Mutating a minibinder against a Meloidogyne alpha-1,2-fucosyltransferase

The starting design is a 63-residue minibinder: MSSPNSVIVILPDGEEIEVPKEKLIPLMEGSIYLFKDEKTNKEYLLLPVRIDGETKYIAFELV

Its target is an alpha-1,2-fucosyltransferase from Meloidogyne, possibly a single domain: MAKSKSKICQKCGFCGALLLNKSKEAIIKIKGNYLQSYKYFNNYIGEIKEFYKFKKNIQKGGESIAKKLFGNITKAFKFCVHIRRGDFIKIGQASKKQFTNKAINFLIPKLEKKFNQKNISIVLFGKDKNFINELEIDKKYKIYMPEINNSGVNMYFAINYCNAYLITASSSTFAWWIGFLMPEEVPIFYYNCHLECIHIKKKDYFLPKWKGINYNYLGKLKFV

A model of the two together, with the target as the first chain:
């Protein structure tokens, strides 16, 4: 038989949480991308970060990957970059090579200064290895490209090993959840999208502490 | 309403589906799961909510 449908949710597809409020005005505000809105999850996420741990099999999976990847190397500052390609290309939401390169190079000296670090390692998350291999990053930086096939293990790994985090495909909900669950001290940066995220209410989607990056009128990157 | 071996999952479009408990992949303590719908190949993060005395799961598609 047909699955249950709610008439209240016909217009947006993300109305599950709205049923708790029973208000037409609240439903309208939550429609669309409101399930990605930090405003409805802020207190709940604080409890998750403080009180809840990943299941042991997930932790062991992430720790095994970290051991293989980092080995006996001293713990270096890890600048993590999430890259999404694949089906995002056709809809114009994929990570862009020029922005990704420029944003990495824009952030490295700022991270070095902020954290008094000289030997930043760069961790590139993404399945499109050709895109990643074509990035033009100064070879003096150690670059890691973890191969993680399990979404939960990937979340654990990023949340527990990243010291800074850049989202280059800002409509990726996977990348968003990783950023949202990061420890409070981890700076989070994102591509401050325009047409690529017209379906997102940016005030409700990107956290106030996160820093947006895009081009100024001269074609140079700035915080926005 | 769900059977004893199932839970109710609220999809992004608000549709409620019944999912067998064995298809939920534990992610974190606090009844936080992953669920991959094999028919659509979509993957979801499931967070528990309390609705009228019943625990249901809000699904967030991971893309």
């Amino acid at each position: 038989m047909a699955k249950s449908k709610s008439k209240i949710c016909q217009k947006c597809g993300f109305c599950g949480a709205l049923l708790l409020n029973k208000s037409k005005e609240a439903i309208i505000k939550i429609k669309g991308n409101y399930l990605q809105s930090y405003k409805y999850f802020n207190n709940y996420i604080g409890e998750i970060k403080e009180f809840y741990k990943f299941k042991k099999n997930i932790q062991k999976g992430g720790e095994s990957i970290a051991k293989k990847l980092f080995g006996n190397i001293t713990k270096a500052f890890k600048f993590c970059v999430h890259i999404r390609r694949g089906d995002f290309i056709k809809i114009g939401q994929a990570s862009k090579k020029q922005f990704t390169n420029k944003a990495i190079n824009f952030l490295i000296p700022k991270l070095e200064k902020k954290f008094n670090q000289k030997n930043i390692s760069i961790v590139l998350f993404g399945k499109d290895k050709n895109f990643i291999n074509e990035l033009e990053i100064d070879k003096k930086y150690k670059i890691y490209m973890p191969e993680i096939n399990n979404s939960g293990v990937n979340m654990y790994f990023a949340i527990n090993y990243c010291n800074a985090y850049l989202i280059t495909a800002s409509s990726s909900t996977f990348a968003w959840w990783i950023g949202f669950l990061m420890p409070e001290e981890v700076p989070i940066f994102y591509y401050n999208c325009h047409l690529e995220c017209i379906h997102i209410k940016k005030k409700d989607y990107f956290l106030p502490k996160w820093k947006g990056i895009n081009y100024n009128y001269l074609g140079k990157l700035k915080f926005v | 309403m769900s059977s004893p071996n199932s839970v109710i999952v609220i999809l992004p479009d608000g549709e409620e589906i019944e999912v067998p408990k064995e298809k939920l992949i534990p992610l974190m303590e606090g009844s936080i799961y992953l669920f991959k719908d094999e028919k659509t190949n979509k993957e979801y993060l499931l967070l528990p909510v309390r609705i009228d005395g019943e625990t249901k799961y809000i699904a967030f598609e991971l893309v």

The binder makes backbone hydrogen bonds at two sites: Leu27 and Glu29 pair with target Lys55 and Lys53, while Glu61 and Val63 engage the target's Ser172–Phe174 stretch. Binder Met28 lies against target Ile48, Tyr52, Lys53 and Phe54, and binder Leu45, Leu47, Phe60 and Leu62 cover an aromatic surface formed by target Phe41, Tyr44, Phe174 and Trp177.

All structures and binding effects here are computed, not measured. Each mutant is built on and compared with the reference, the best design so far, and mutations always refer to the binder.

1. Problem: Does the Glu16→Gly/Leu45→Val mutant bind the target more tightly than the reference? Solution: No; predicted binding is far weaker. Binder Leu45 rests on target Trp177 in the reference, while Glu16 has no steady contact. The mutant cannot be placed with confidence. Valine may fall short of the ring, or glycine may destabilise its strand.

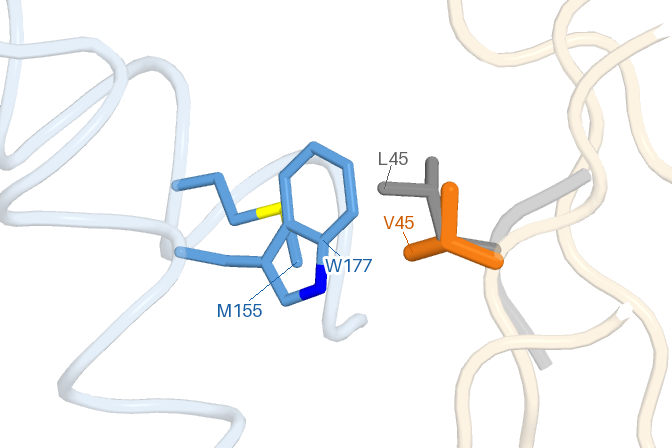
Leu45→Val near target Met155 and Trp177, with the old side chain gray, the new one orange and target residues blue. Here and below, any dashes link polar atoms that lie close in one sampled model; the text goes by what most predictions agree on, which may be fewer bonds.

2. Problem: True or false: with Pro26→Gly/Leu45→Phe/Val63→Met, the binder no longer binds as well as the reference. Solution: True; it is predicted to bind much less well. All three original residues touch the target: Pro26 at Lys55, Leu45 at Trp177, and Val63 at Phe88 and Thr173. No reliable pose emerges, so crowding by the larger side chains is only a possibility.

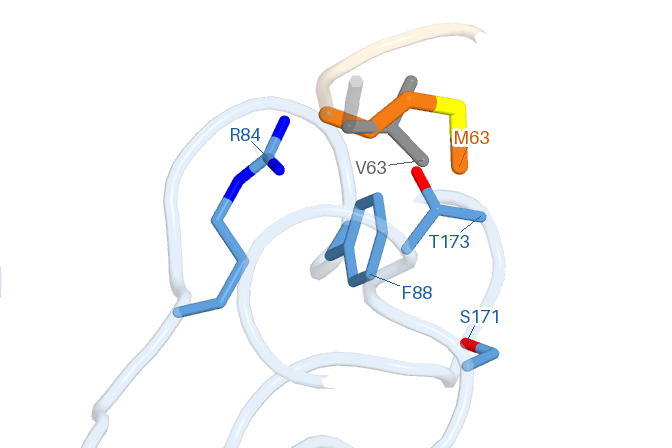
Val63→Met, laid onto the reference pose, near target Arg84, Phe88, Ser171 and Thr173.

3. Problem: Is Asp13→Arg/Pro26→Phe/Phe60→Trp something you would regret ordering? Solution: Probably; computed binding gets far worse. In the reference, binder Pro26 meets target Lys55, binder Phe60 meets target Leu35, Phe41 and Trp177, and Asp13 has no regular partner. The mutant's placement is uncertain, and no single mutation can be blamed.

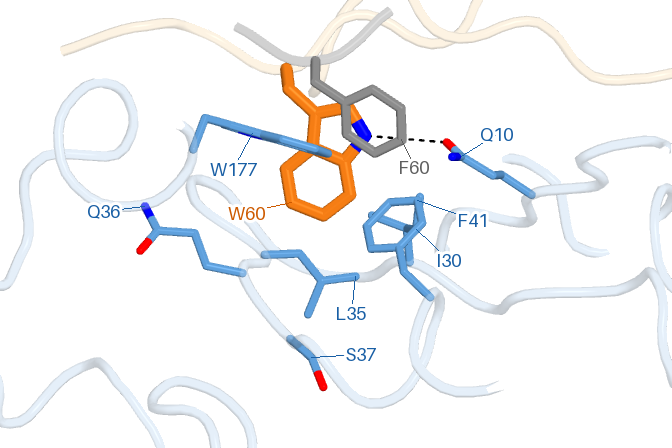
Phe60→Trp near target Leu35, Gln36, Phe41 and Trp177.

4. Problem: Is Ile25→Lys/Leu45→Ile worth making? Solution: Probably not; binding is predicted to fall. Binder position 25 still lacks a steady contact, and position 45 still touches target Trp177. As the pose shifts, binder Leu62 gains target Met155, but binder Glu29 stops packing against target Lys53. Isoleucine, branched near the backbone like valine, may fit position 45 poorly, though the lysine could also contribute.

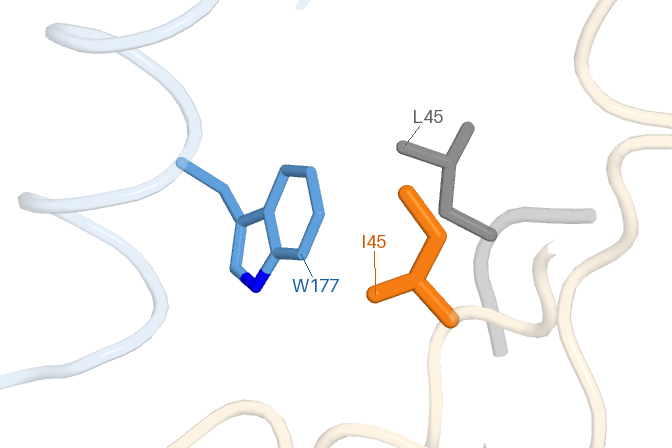
Leu45→Ile beside target Trp177.

5. Problem: Would you expect Glu29→Asp/Asp52→Asn/Phe60→Trp to loosen the binder's hold? Solution: No, the modelled hold tightens, and this mutant becomes the reference. Binder Asp29 keeps its backbone pairing with target Lys53 and adds another hydrogen bond to that backbone, contact with Tyr52 and a salt bridge to Lys55. Binder Trp60 keeps the phenylalanine's partners and adds target Gln36. The pose shifts, bringing binder Leu62 against target Met155, while binder position 52 remains unengaged. A better-placed carboxylate and a broader ring may both help, and tryptophan is evidently acceptable here despite mutant 3.

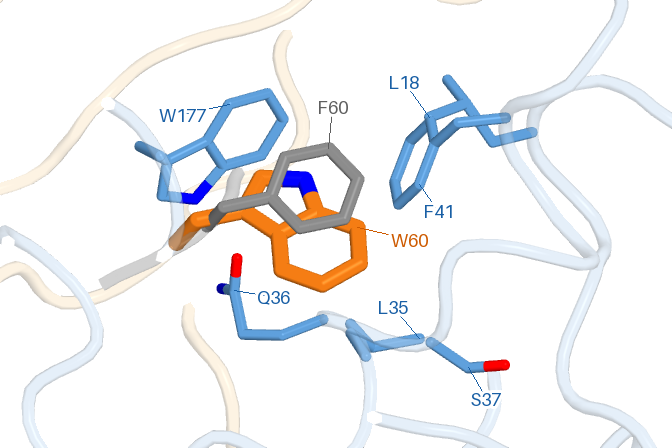
Phe60→Trp among target Leu35, Gln36, Phe41 and Trp177.

6. Problem: How would you characterise the impact of Pro12→Ser/Glu16→Val/Ile51→Met on the bound state? Solution: It is predicted to be strongly destabilised. Binder Pro12 grazes target Ile30, Lys31 and Gly32, whereas serine grazes only Ile30. Binder Met51 trades a faint contact with target Ile27 for packing against Ile28, and position 16 stays unengaged. The shifted pose separates binder Leu27 from target Ile58, but these small differences hardly explain so large a loss.

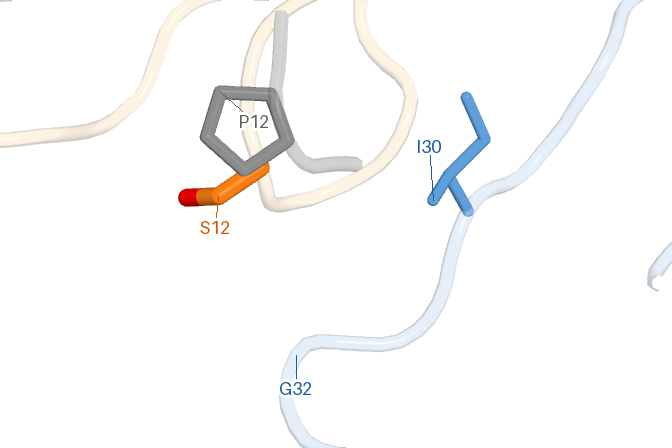
Pro12→Ser near target Ile30 and Gly32.

7. Problem: Does Met28→Arg/Glu43→Asp/Trp60→Phe give tighter binding than the reference? Solution: No; binding is expected to be far weaker. The mutant has no dependable pose. Arginine puts a charge where binder Met28 nestles against target Ile48, Tyr52 and Phe54, and aspartate may be too short to keep Glu43's hydrogen bond to target Ser151. Restoring phenylalanine may also forfeit target Gln36.

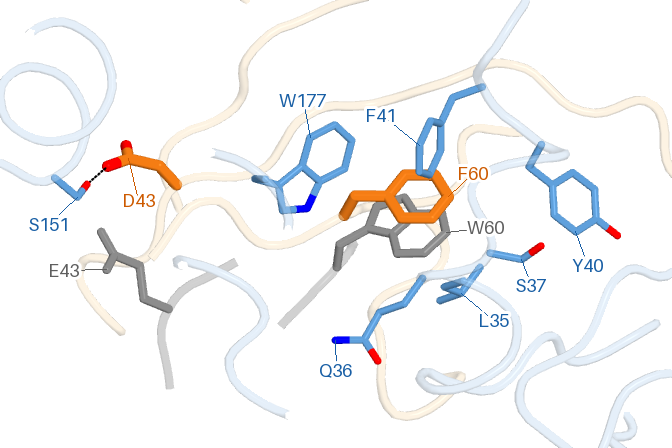
Trp60→Phe and Glu43→Asp with target Gln36, Phe41, Ser151 and Trp177.

8. Problem: True or false: Gly30→Arg/Leu34→Gln binds less well than the reference. Solution: True, by a wide predicted margin. In the reference, binder Gly30 skims target Tyr44 and Tyr52, and binder Leu34 leans on target Ser151. The mutant finds no convincing placement. Perhaps the loop needs glycine's flexibility, or position 34 needs a nonpolar side chain.

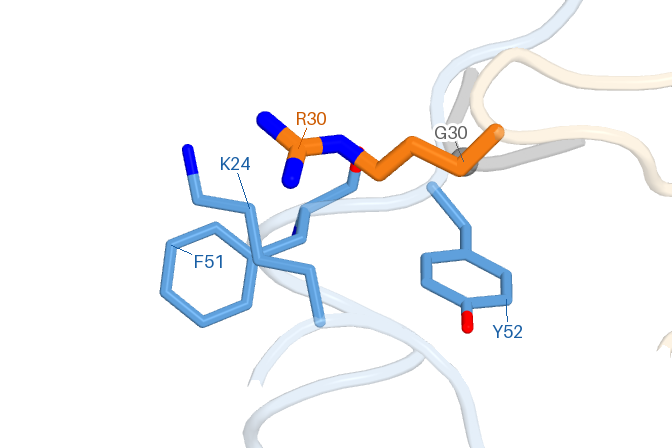
Gly30→Arg near target Lys24, Phe51 and Tyr52.

9. Problem: Would you regret ordering Ile32→Met/Leu34→Met? Solution: Probably; predicted binding gets much worse. Binder Ile32 sits against target Ile48 and Tyr52, and binder Leu34 against target Ser151, but with the methionines no trustworthy pose remains. Both replacements are hydrophobic, which suggests that shape matters at one or both positions.

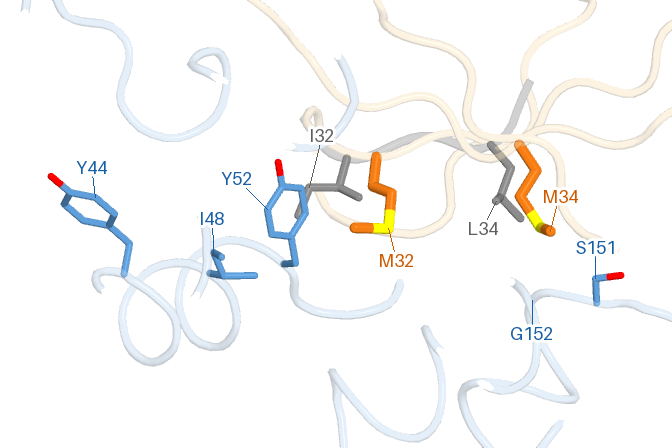
Ile32→Met and Leu34→Met with target Ile48, Tyr52 and Ser151.

10. Problem: Consider Ile25→Glu/Lys42→Arg. Is it worth it? Solution: Probably, yes. A gain in binding is predicted, and both mutations enter the reference. Where isoleucine has no steady partner, binder Glu25 hydrogen-bonds to target Asn150. Binder position 42 stays unengaged, and the pose shifts, costing binder Asp29 its extra hydrogen bond to target Lys53. A carboxylate is a good acceptor for an amide, making Glu25 the likelier contributor, although it is not tested alone.

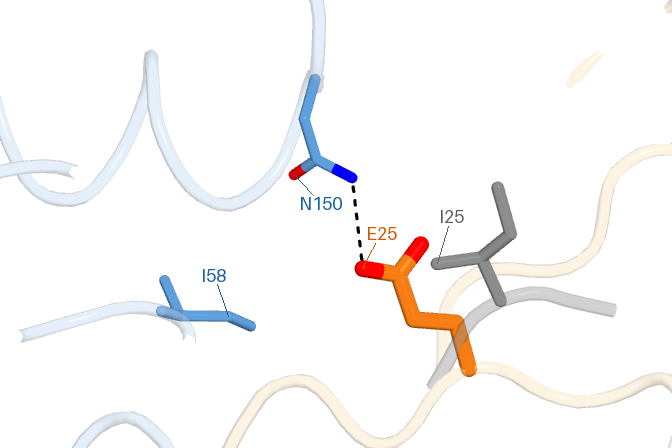
Ile25→Glu near target Ile58 and Asn150.

11. Problem: Would you expect Leu27→Val/Val49→Ala/Lys56→Tyr to loosen the hold? Solution: Yes, the computed hold loosens. Binder Val27 retains target Phe54 and the backbone bond to Lys55 but loses leucine's contacts with Ile58 and Gly152, plausibly because it is shorter. Binder Ala49 newly brushes target Leu19, position 56 remains unengaged, and the shifted pose sets binder Trp60 against target Gln36.

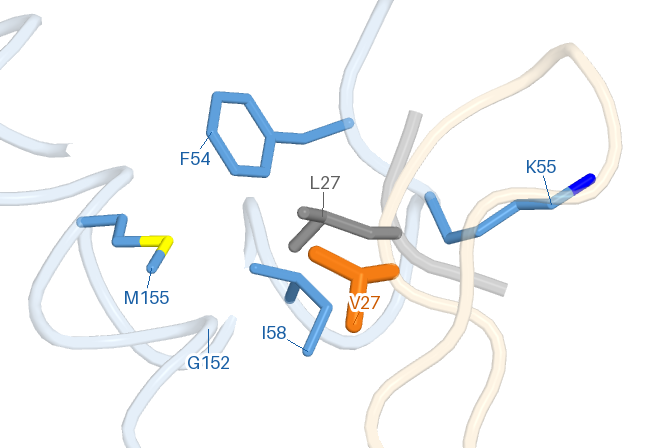
Leu27→Val among target Phe54, Lys55, Ile58 and Gly152.

12. Problem: What does Asp13→Ile/Pro48→Val do to the bound state? Solution: The modelled bound state is greatly destabilised. Binder position 13 has no steady contact either way, and position 48 loses only a light touch on target Tyr44 as the pose moves. The contacts leave this unexplained; the original residues may support the binder's own shape.

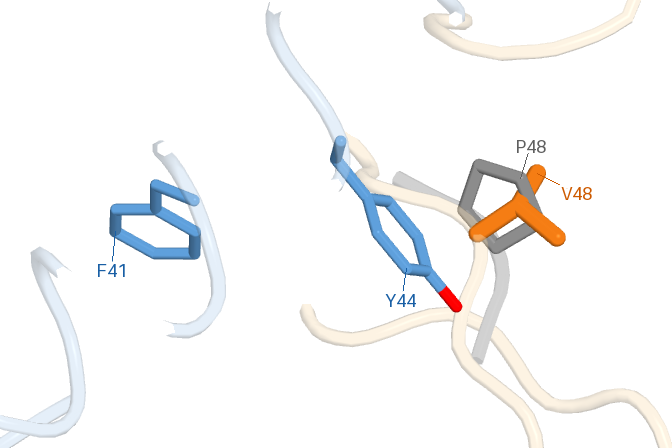
Pro48→Val near target Phe41 and Tyr44.

13. Problem: Does Asp13→Glu/Pro26→Gly/Leu45→Met bind more tightly than the reference? Solution: No, predicted binding is essentially unchanged, and the reference stays. Binder Met45 keeps target Trp177, while Gly26 exchanges proline's packing on target Lys55 for glancing contact with Lys55 and Ile58. Binder position 13 stays unengaged, and a shift brings the binder's own Ile58 onto target Phe14. Flexible methionine may mimic leucine better than valine, isoleucine or phenylalanine can. Glycine's tolerance here also points suspicion at the other mutations in mutant 2.

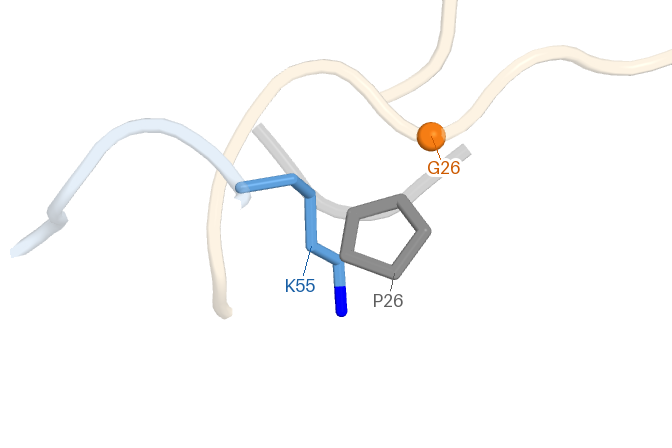
Pro26→Gly beside target Lys55.

14. Problem: True or false: with Arg50→Met/Glu61→Lys, the binder no longer matches the reference. Solution: True; it is expected to bind far less well. Binder Lys61 preserves the backbone hydrogen bond to target Thr173, and Met50 brushes target Lys11 and Cys12 where arginine has no steady contact. The pose shifts, but the contacts offer no clear cause. Reversing a negative charge may be unfavourable against this lysine-rich target.

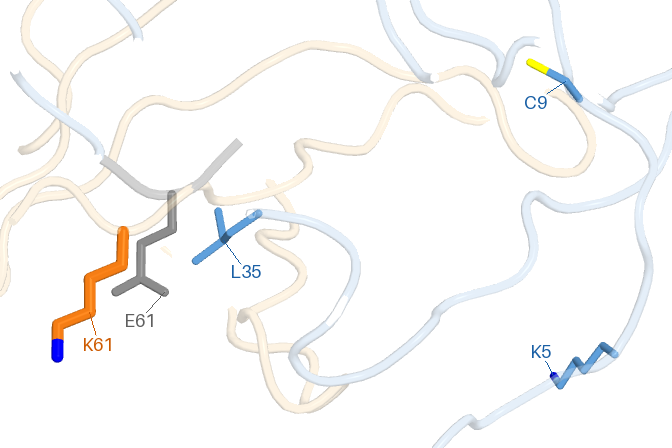
Glu61→Lys near target Lys5, Cys9 and Leu35.

15. Problem: Is Glu38→Pro/Ile58→Glu an order you would regret? Solution: No, it improves predicted binding and becomes the reference. Binder Ile58 only grazes target Tyr34, whereas Glu58 hydrogen-bonds to target Tyr40, whose hydroxyl would suit a carboxylate. In the shifted pose, binder Ile51 settles against target Ile27, and binder Trp60 against target Gln36 and Tyr40. Binder position 38 has no steady contact either way, but proline might stiffen its loop, so the credit cannot be divided.

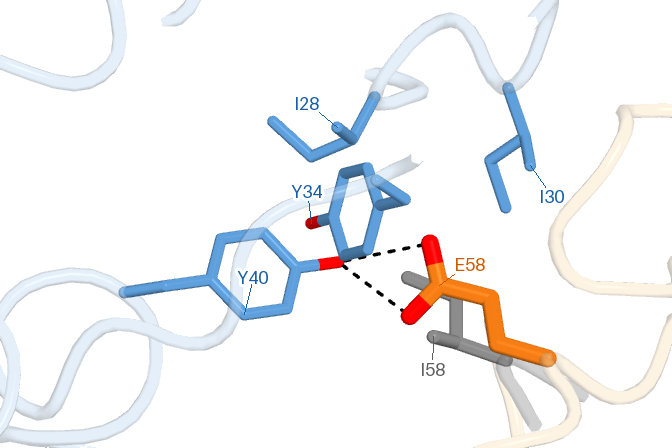
Ile58→Glu near target Ile28, Ile30, Tyr34 and Tyr40.

The best design is mutant 15, which carries Ile25→Glu/Glu29→Asp/Glu38→Pro/Lys42→Arg/Asp52→Asn/Ile58→Glu/Phe60→Trp and is predicted to bind far better than the start.

Its sequence is: MSSPNSVIVILPDGEEIEVPKEKLEPLMDGSIYLFKDPKTNREYLLLPVRINGETKYEAWELV

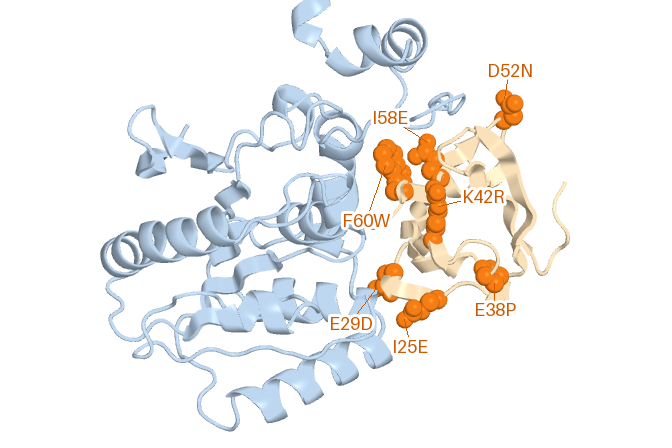
The final complex, with the target pale blue, the binder pale orange and side chains that differ from the start as orange spheres.

The predictions favor a binder that keeps both sets of backbone bonds, from positions 27 and 29 to target Lys55 and Lys53, and from positions 61 and 63 to target Ser172–Phe174. Hydrophobic side chains supply most of the packing. Binder Leu27, Met28 and Ile32 cover the patch around target Ile48, Tyr52 and Phe54, while binder Leu45, Leu47, Trp60, Leu62 and Val63 cover the aromatic surface around target Phe41, Phe88 and Trp177. Methionine also appears acceptable at position 45.

Around this packing, the predictions favor acidic residues with specific target partners: Glu25 with Asn150, Asp29 with Lys55, Glu43 with Ser151 and Glu58 with Tyr40. They argue against valine at binder position 27, valine, isoleucine or phenylalanine at 45, positive charges at 28, 30 or 61, and replacing Ile32, Leu34 or Pro48. Because every mutant combines mutations, each of these preferences remains an inference.